# Changing a minibinder against a threonine transporter

The target is a threonine transporter from Streptomycetaceae.

Target sequence: MNPLNSPVEVGIRALVLLARSYPDPLDLSWLVVLDHAMLHSGQLDGPPSLHPQLPAQPGELGMKRRLIQEGLEVLMRAGLAQVAATGDGLVYQATKRGSGFVGILEAPYVGELRERAQWAVEQYASNMDAAEATRSITARWHDDFTAGTRHLGVGHG

Starting binder: MIKEEFIKEAEKRFGKKSKKIIKIANKYDEEDFEEFLKFIQKHFDLNFEDIIFILEIYFEGIEEE

This is the structural model for those sequences.
């Protein structure tokens, strides 16, 4: 199997989001939505996207959710993130060490991730509740998908 | 403790530099990992994929518990 997304890489992206959102925790559903927004920000009127936009695949959201869970487990084993149970389920937060850890990484791509994480958190998590943000992002994704019934049939042209 | 498969992958990824990176990594305790990471980034030209690979080695070491 070709490991296109290692748990460590996915974990680092999740950590960037958690550090930006700190001290506000994020649940898994928030992380899935924000990870999508971070990587495909150009489709959401944000900075240029880091990943190419591909046609939606069945089960894609479930696969992203599982990959992010694996990344969170890596972070927690390393002491970079922690989990808490709330009345509404599990939420995650960067530890103090985790928040500082992102700043240690000097690769330019990490700077690109941090810029887009800042944009995504400010656009959605800092200004909306989870249901509102999910609806906003899903509506744009749904609009592209609904119009993209024509797009997927004819390609990009 | 660094497993044989990670040593093999480090040799494949970094070639001759792998010995230096592994030797440096062994000088740092796990709680000093952040200082190791700062040092290696200052002395080697590492891209994001290189950083992820190094983190994989580190995280594998702490999973031994």
């Amino acid at each position: 199997m070709n490991p296109l997304n290692s748990p460590v890489e996915v974990g680092i992206r999740a950590l960037v989001l958690l550090a930006r959102s700190y001290p506000d925790p994020l649940d898994l559903s928030w992380l899935v939505v924000l990870d999508h927004a971070m990587l495909h920000s150009g489709q959401l009127d944000g900075p240029p996207s880091l990943h190419p936009q591909l046609p939606a695949q069945p089960g894609e959201l479930g696969m992203k959710r599982r990959l992010i869970q694996e990344g969170l487990e890596v972070l927690m084993r390393a002491g970079l993130a922690q989990v808490a149970a709330t009345g509404d389920g599990l939420v995650y937060q960067a530890t103090k060490r985790g928040s500082g850890f992102v700043g240690i990484l000097e690769a330019p791509y990490v700077g690109e991730l941090r810029e887009r994480a800042q944009w995504a958190v400010e656009q959605y998590a800092s200004n909306m509740d989870a249901a509102e943000a999910t609806r906003s992002i899903t509506a744009r994704w749904h609009d592209d998908f609904t119009a993209g019934t024509r797009h997927l049939g004819v390609g990009h042209g | 403790m660094i497993k044989e498969e990670f040593i093999k992958e480090a040799e494949k990824r970094f070639g001759k530099k792998s010995k230096k990176i592994i030797k440096i990594a062994n000088k740092y305790d796990e709680e000093d990992f952040e200082e190791f990471l700062k040092f290696i980034q200052k002395h080697f030209d590492l891209n994001f994929e290189d950083i992820i690979f190094i983190l994989e080695i580190y995280f594998e070491g702490i999973e031994e518990e």

All structures and binding effects described here come from computation rather than experiment.

## Step 1: Tyr58 to methionine

With methionine in place of Tyr58, the design is a better predicted binder and becomes the running best. Neither side chain, on the binder's fourth helix, keeps steady contact with the target. The benefit may be indirect, since the binder's Glu30, Phe33 and Glu34 make new contacts with target Arg97, although contacts elsewhere are lost.

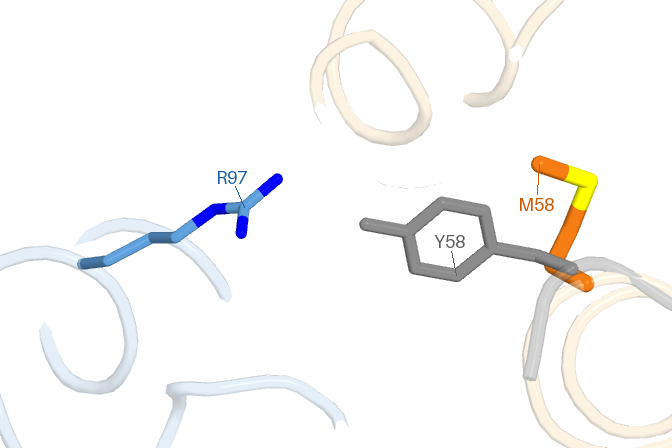
Methionine in place of Tyr58 with target Arg97, showing the old side chain in gray, the new in orange and the target in blue. These views use one predicted model apiece and draw its polar contacts as dashes; the text goes by what most predictions agree on, which may be fewer bonds.

## Step 2: Leu37 to methionine, Phe48 to tyrosine, Glu49 to glutamine

Methionine in place of Leu37, tyrosine in place of Phe48 and glutamine in place of Glu49 are together expected to enhance affinity, and all are kept. On helix 4, Tyr48 preserves the ring's contacts with target Glu9, Tyr109, Val110 and Leu113, and adds a hydrogen bond to Glu9. Gln49 also bonds to Glu9, which the old glutamate may have repelled. On helix 3, Met37 keeps target Phe101 but loses Ile104. The individual contributions cannot be separated.

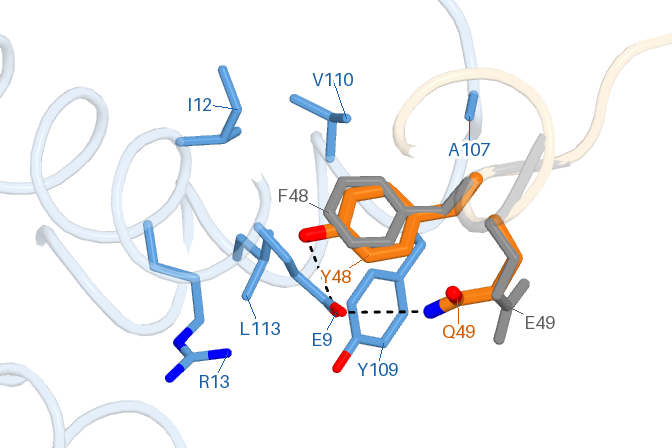
Tyr48 and Gln49 with target Glu9, Tyr109, Val110 and Leu113.

## Step 3: Gln41 to threonine, Ile51 to phenylalanine

Threonine in place of Gln41 and phenylalanine in place of Ile51 are predicted to be strongly deleterious, and are dropped. The variant cannot be placed reliably on the target. Gln41, on helix 3, hydrogen-bonds to the target backbone at Ile104 and Glu106, perhaps beyond threonine's reach. Phenylalanine could also crowd target Ala107, which Ile51 touches.

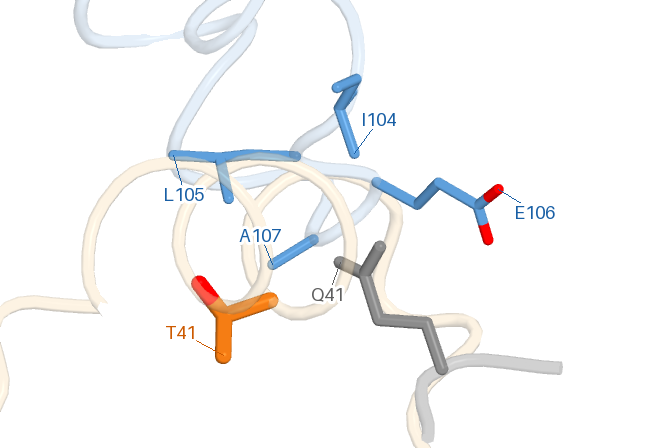
Threonine in place of Gln41, overlaid on the earlier pose, with target Ile104 and Glu106.

## Step 4: Glu31 to aspartate, Leu46 to phenylalanine

The modelled interface improves with aspartate in place of Glu31 and phenylalanine in place of Leu46, so both loop changes carry forward. Glu31 only grazed target Arg97, whereas Asp31 forms a backbone hydrogen bond with it. Phe46 brushes target Ala107, where leucine had no steady contact. Either change could be responsible.

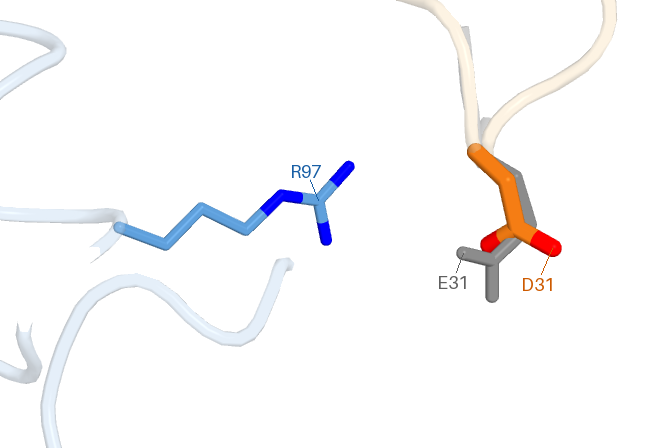
Aspartate in place of Glu31 with target Arg97.

## Step 5: Tyr48 to glycine, Glu60 to leucine

Glycine in place of Tyr48 and leucine in place of Glu60 are predicted to be neutral together, and the running best stands. Glycine gives up the ring's packing and its hydrogen bond to target Glu9, while position 60, on helix 4, still touches target Val8. The contacts do not explain why so large a loss is tolerated, though the leucine might offset it.

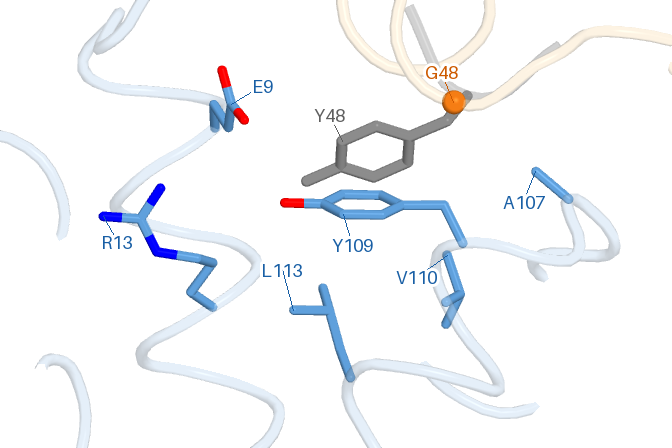
Glycine in place of Tyr48 with target Glu9, Tyr109, Val110 and Leu113.

## Step 6: Glu60 to phenylalanine

Phenylalanine in place of Glu60 leaves predicted affinity about the same and is not kept. The ring reaches target Val74 as well as Val8, and neighboring binder residues also gain contact with Val8. Losses at target Arg97, Leu80 and Leu105 may cancel those gains.

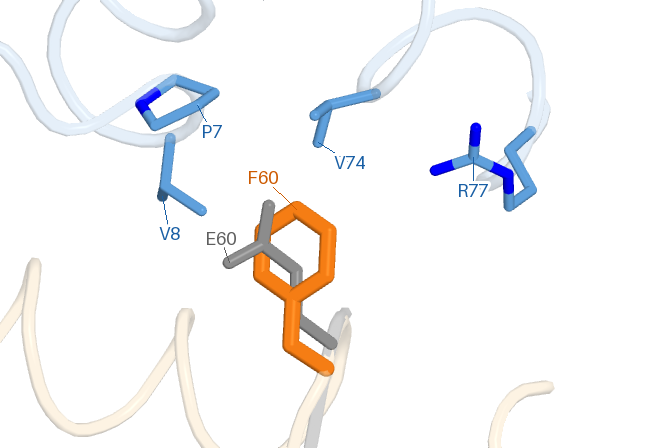
Phenylalanine in place of Glu60 with target Val8 and Val74.

## Step 7: Phe6 to tyrosine, Glu60 to leucine

Tyrosine in place of Phe6 and leucine in place of Glu60 give a better predicted binder, the new running best. Tyr6, on helix 1, meets target Leu4, where phenylalanine had no steady contact. Leu60 offers target Val8 a nonpolar partner, and the binder's Gln49 regains its bond to target Glu9. Neither change is tested alone.

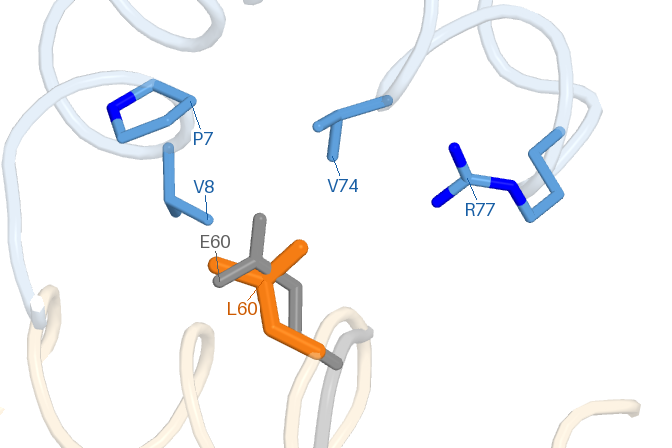
Leucine in place of Glu60 with target Val8 and Val74.

## Step 8: Glu56 to methionine

Methionine in place of Glu56 is predicted to be beneficial and joins the running best. The glutamate, on helix 4, rested against target Val8, while methionine also reaches Met1, Pro3 and Ser6. A flexible, uncharged side chain probably suits this largely nonpolar N-terminal stretch. The binder's Glu9 and Arg13 now touch that stretch too, and its Asp31 gains a salt bridge to target Arg97, although Gln49 loses its hydrogen bond.

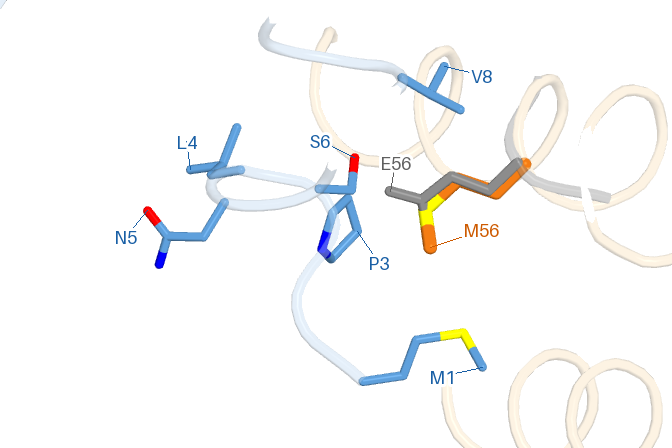
Methionine in place of Glu56 with target Met1, Pro3, Ser6 and Val8.

## Step 9: Ile52 to leucine, Phe59 to arginine

With leucine in place of Ile52 and arginine in place of Phe59, the modelled interface deteriorates sharply, and both are discarded. No dependable binding arrangement emerges. On helix 4, Ile52 sits against target Pro3, Val8, Glu9 and Ile12, and Phe59 against Val8, Val74, Ala78 and Leu80. Putting a charge into the latter hydrophobic patch is a likely problem, but leucine's different branching could matter too.

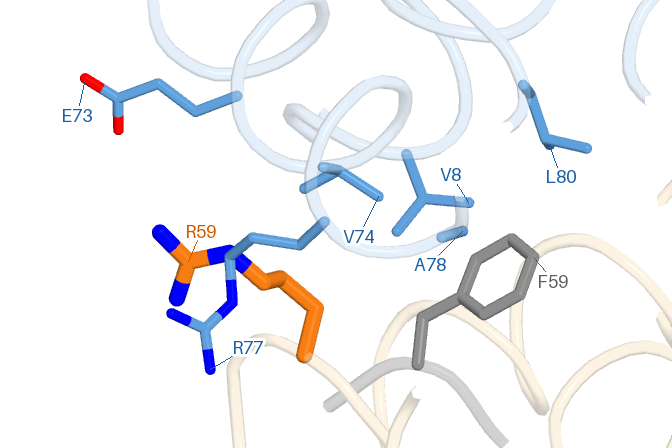
Arginine in place of Phe59 with target Val8, Val74, Ala78 and Leu80.

## Step 10: Glu5 to serine, Phe33 to valine

Serine in place of Glu5 and valine in place of Phe33 have little effect on predicted binding and are not adopted. Position 5, on helix 1, only skims target Met1 either way. Phe33, on helix 3, touches target Ala78, Leu80, Arg97 and Phe101, but valine retains just Phe101, and the binder's Asp31 releases Arg97. New contacts from its Met37 and Ile51 to target Leu105 may compensate.

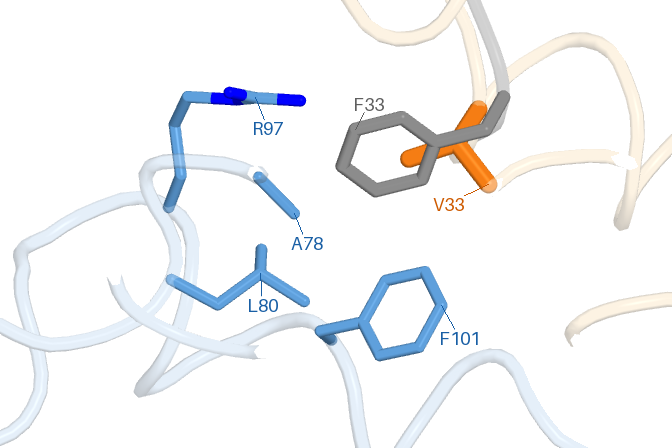
Valine in place of Phe33 with target Ala78, Leu80, Arg97 and Phe101.

## Step 11: Phe33 to aspartate

Aspartate in place of Phe33 is expected to reduce affinity, so phenylalanine stays. Asp33 forms a salt bridge with target Arg97 and still touches Phe101, but loses Ala78 and Leu80. The binder's Asp31 and Glu34 both lose their bridges to Arg97. The new acid seems to compete with them while putting charge on a surface that tolerated nonpolar valine.

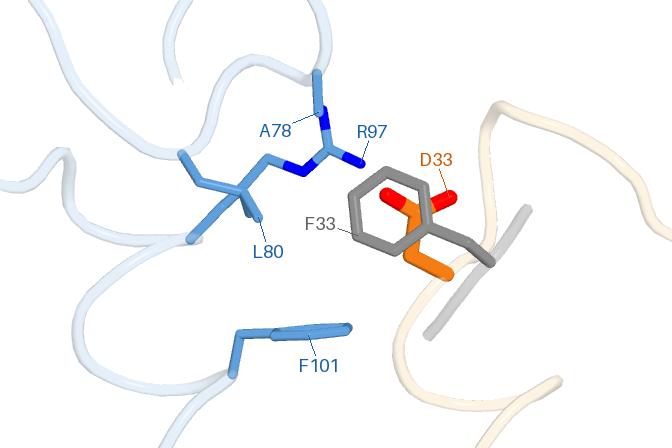
Aspartate in place of Phe33 with target Arg97 and Phe101.

## Step 12: Arg13 to leucine

Leucine in place of Arg13 makes a poorer predicted binder and is set aside. From helix 1, arginine hydrogen-bonds to the backbone of target Met1 and lies against Pro3. Leucine, shorter and without a side-chain donor, holds neither contact, which probably explains the decline even though other binder residues reach Pro3.

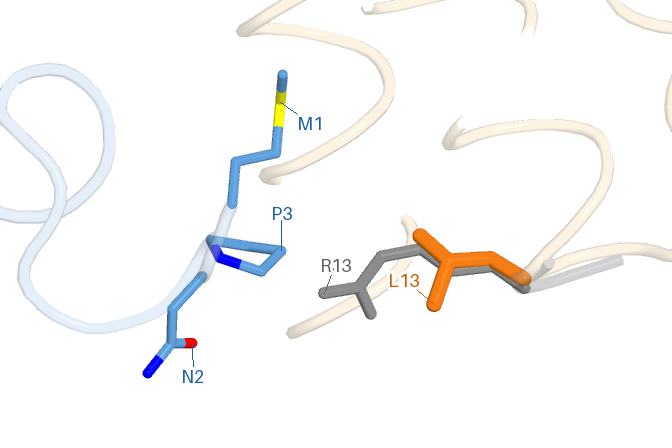
Leucine in place of Arg13 with target Met1 and Pro3.

## Step 13: Phe33 to tyrosine, Glu34 to lysine

Tyrosine in place of Phe33 and lysine in place of Glu34 are expected to reduce affinity greatly, and neither is kept. The variant's position on the target is uncertain. Glu34 forms a salt bridge with target Arg97 and touches Phe101 and Ile104, so lysine may turn attraction into repulsion. Tyrosine's hydroxyl might also fit poorly near target Ala78 and Leu80.

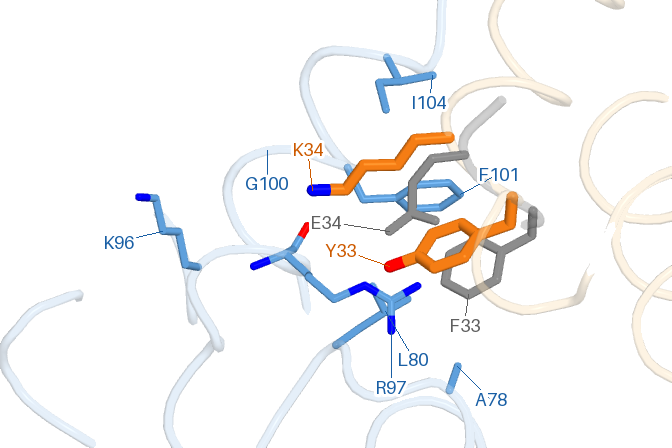
Tyr33 and Lys34, overlaid on the earlier pose, with target Leu80, Arg97, Phe101 and Ile104.

## Step 14: Ile51 to valine

Valine in place of Ile51 is predicted to be neutral, and the running best is unchanged. Both side chains make only glancing contact with target Leu105 and Ala107, so removing a carbon presumably costs little.

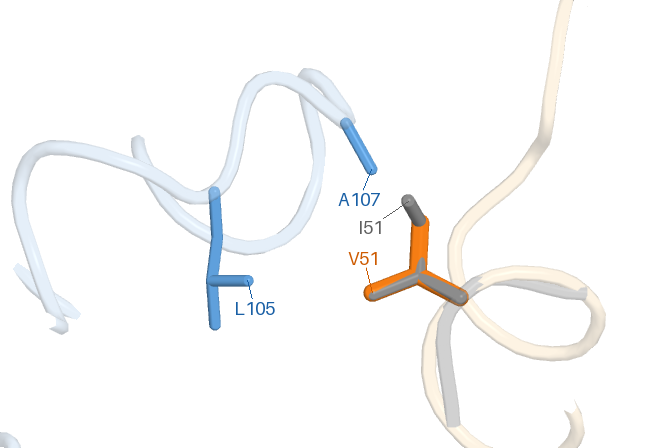
Valine in place of Ile51 with target Leu105 and Ala107.

## Step 15: Gln41 to tyrosine, Gln49 to phenylalanine

Tyrosine in place of Gln41 and phenylalanine in place of Gln49 yield a far poorer predicted binder, which is dropped. It has no trustworthy modelled complex. Tyrosine is unlikely to reproduce the amide's bonds to the target backbone at Ile104 and Glu106, and phenylalanine may crowd target Leu4, which Gln49 touches.

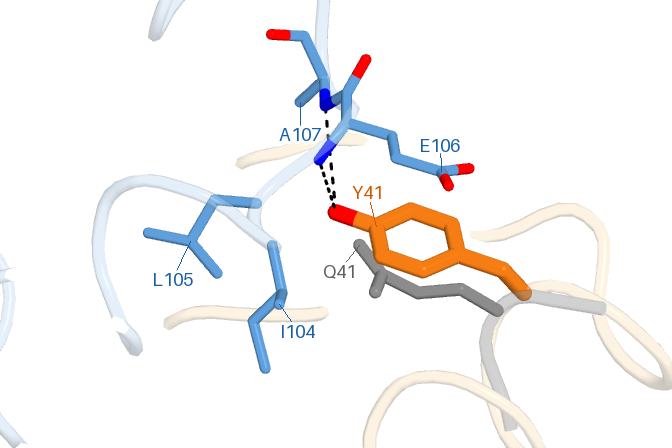
Tyrosine in place of Gln41 with target Ile104 and Glu106.

## Step 16: Tyr6 to valine, Gln41 to arginine

Valine in place of Tyr6 and arginine in place of Gln41 are predicted to be highly deleterious, and both are rejected. The binder finds no convincing placement. Valine may be too small to keep tyrosine's contact with target Met1. Arginine can donate hydrogen bonds but cannot accept them as glutamine does, so it may mismatch the target's backbone.

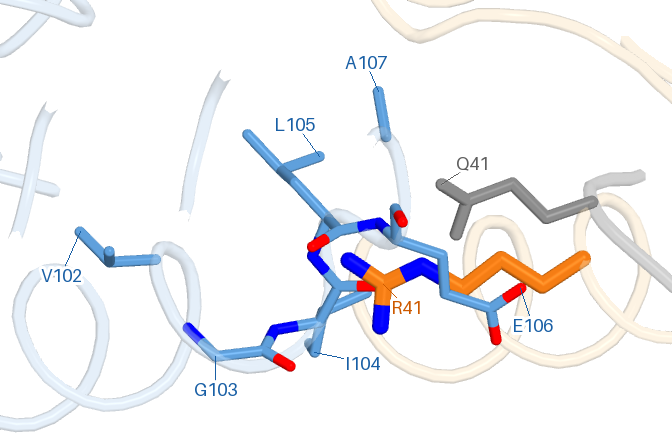
Arginine in place of Gln41, overlaid on the earlier pose, with target Ile104 and Glu106.

## Step 17: Arg13 to leucine, Asn47 to leucine

The modelled interface deteriorates severely with leucine in place of both Arg13 and Asn47, and the running best remains. No reliable complex is predicted. Leu13 alone did less harm, suggesting that the second change adds to it. Asn47, in a loop, only brushes target Ala107, so its contacts do not explain the difference.

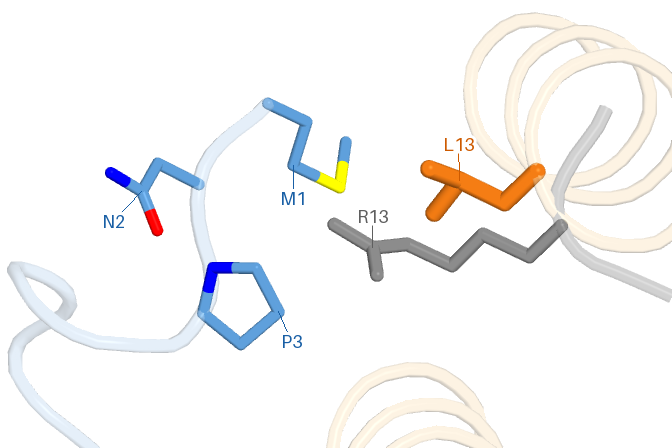
Leucine in place of Arg13, overlaid on the earlier pose, with target Met1 and Pro3.

## The resulting design

The best design overall comes from step 8 and carries the changes from steps 1, 2, 4, 7 and 8. It is a far better predicted binder than the start, with a confidently modelled interface.

Final binder: MIKEEYIKEAEKRFGKKSKKIIKIANKYDEDDFEEFMKFIQKHFDFNYQDIIFILMIMFLGIEEE

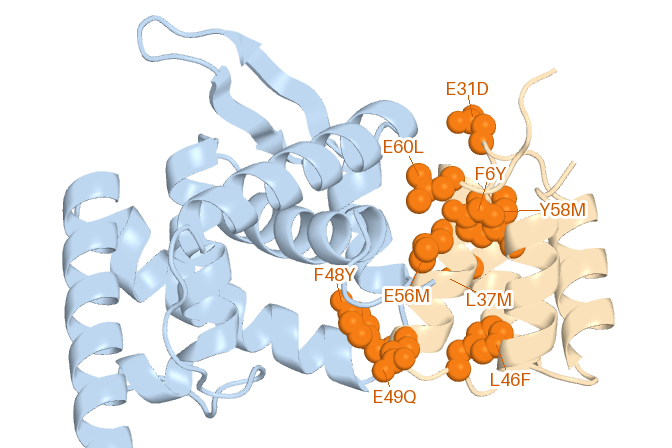
The final complex, with the target pale blue, the binder pale orange and changed side chains as orange spheres.

## What this target wants

The predictions favor a hydrophobic face on binder helix 4, with Ile52, Leu55, Met56, Phe59 and Leu60 covering the surface around target Val8 and Ile12. Methionine at 56, reaching the target's N-terminus, is the clearest isolated gain at the interface. On helix 3, nonpolar side chains at 33 and 37 suit target Phe101.

Around that face, the predictions favor specific polar partners: acids at binder positions 31 and 34 for target Arg97, arginine at 13 for the backbone of target Met1, and glutamine at 41 for the backbone of target Ile104 and Glu106. Every variant replacing Gln41 fares far worse, though each includes a second change. Tyr48 pairs with target Glu9, but its necessity is unproven.

The predictions argue against aspartate at binder position 33 and leucine at 13. Less certainly, since they come only in paired changes, they also disfavor positive charges at 34 and 59.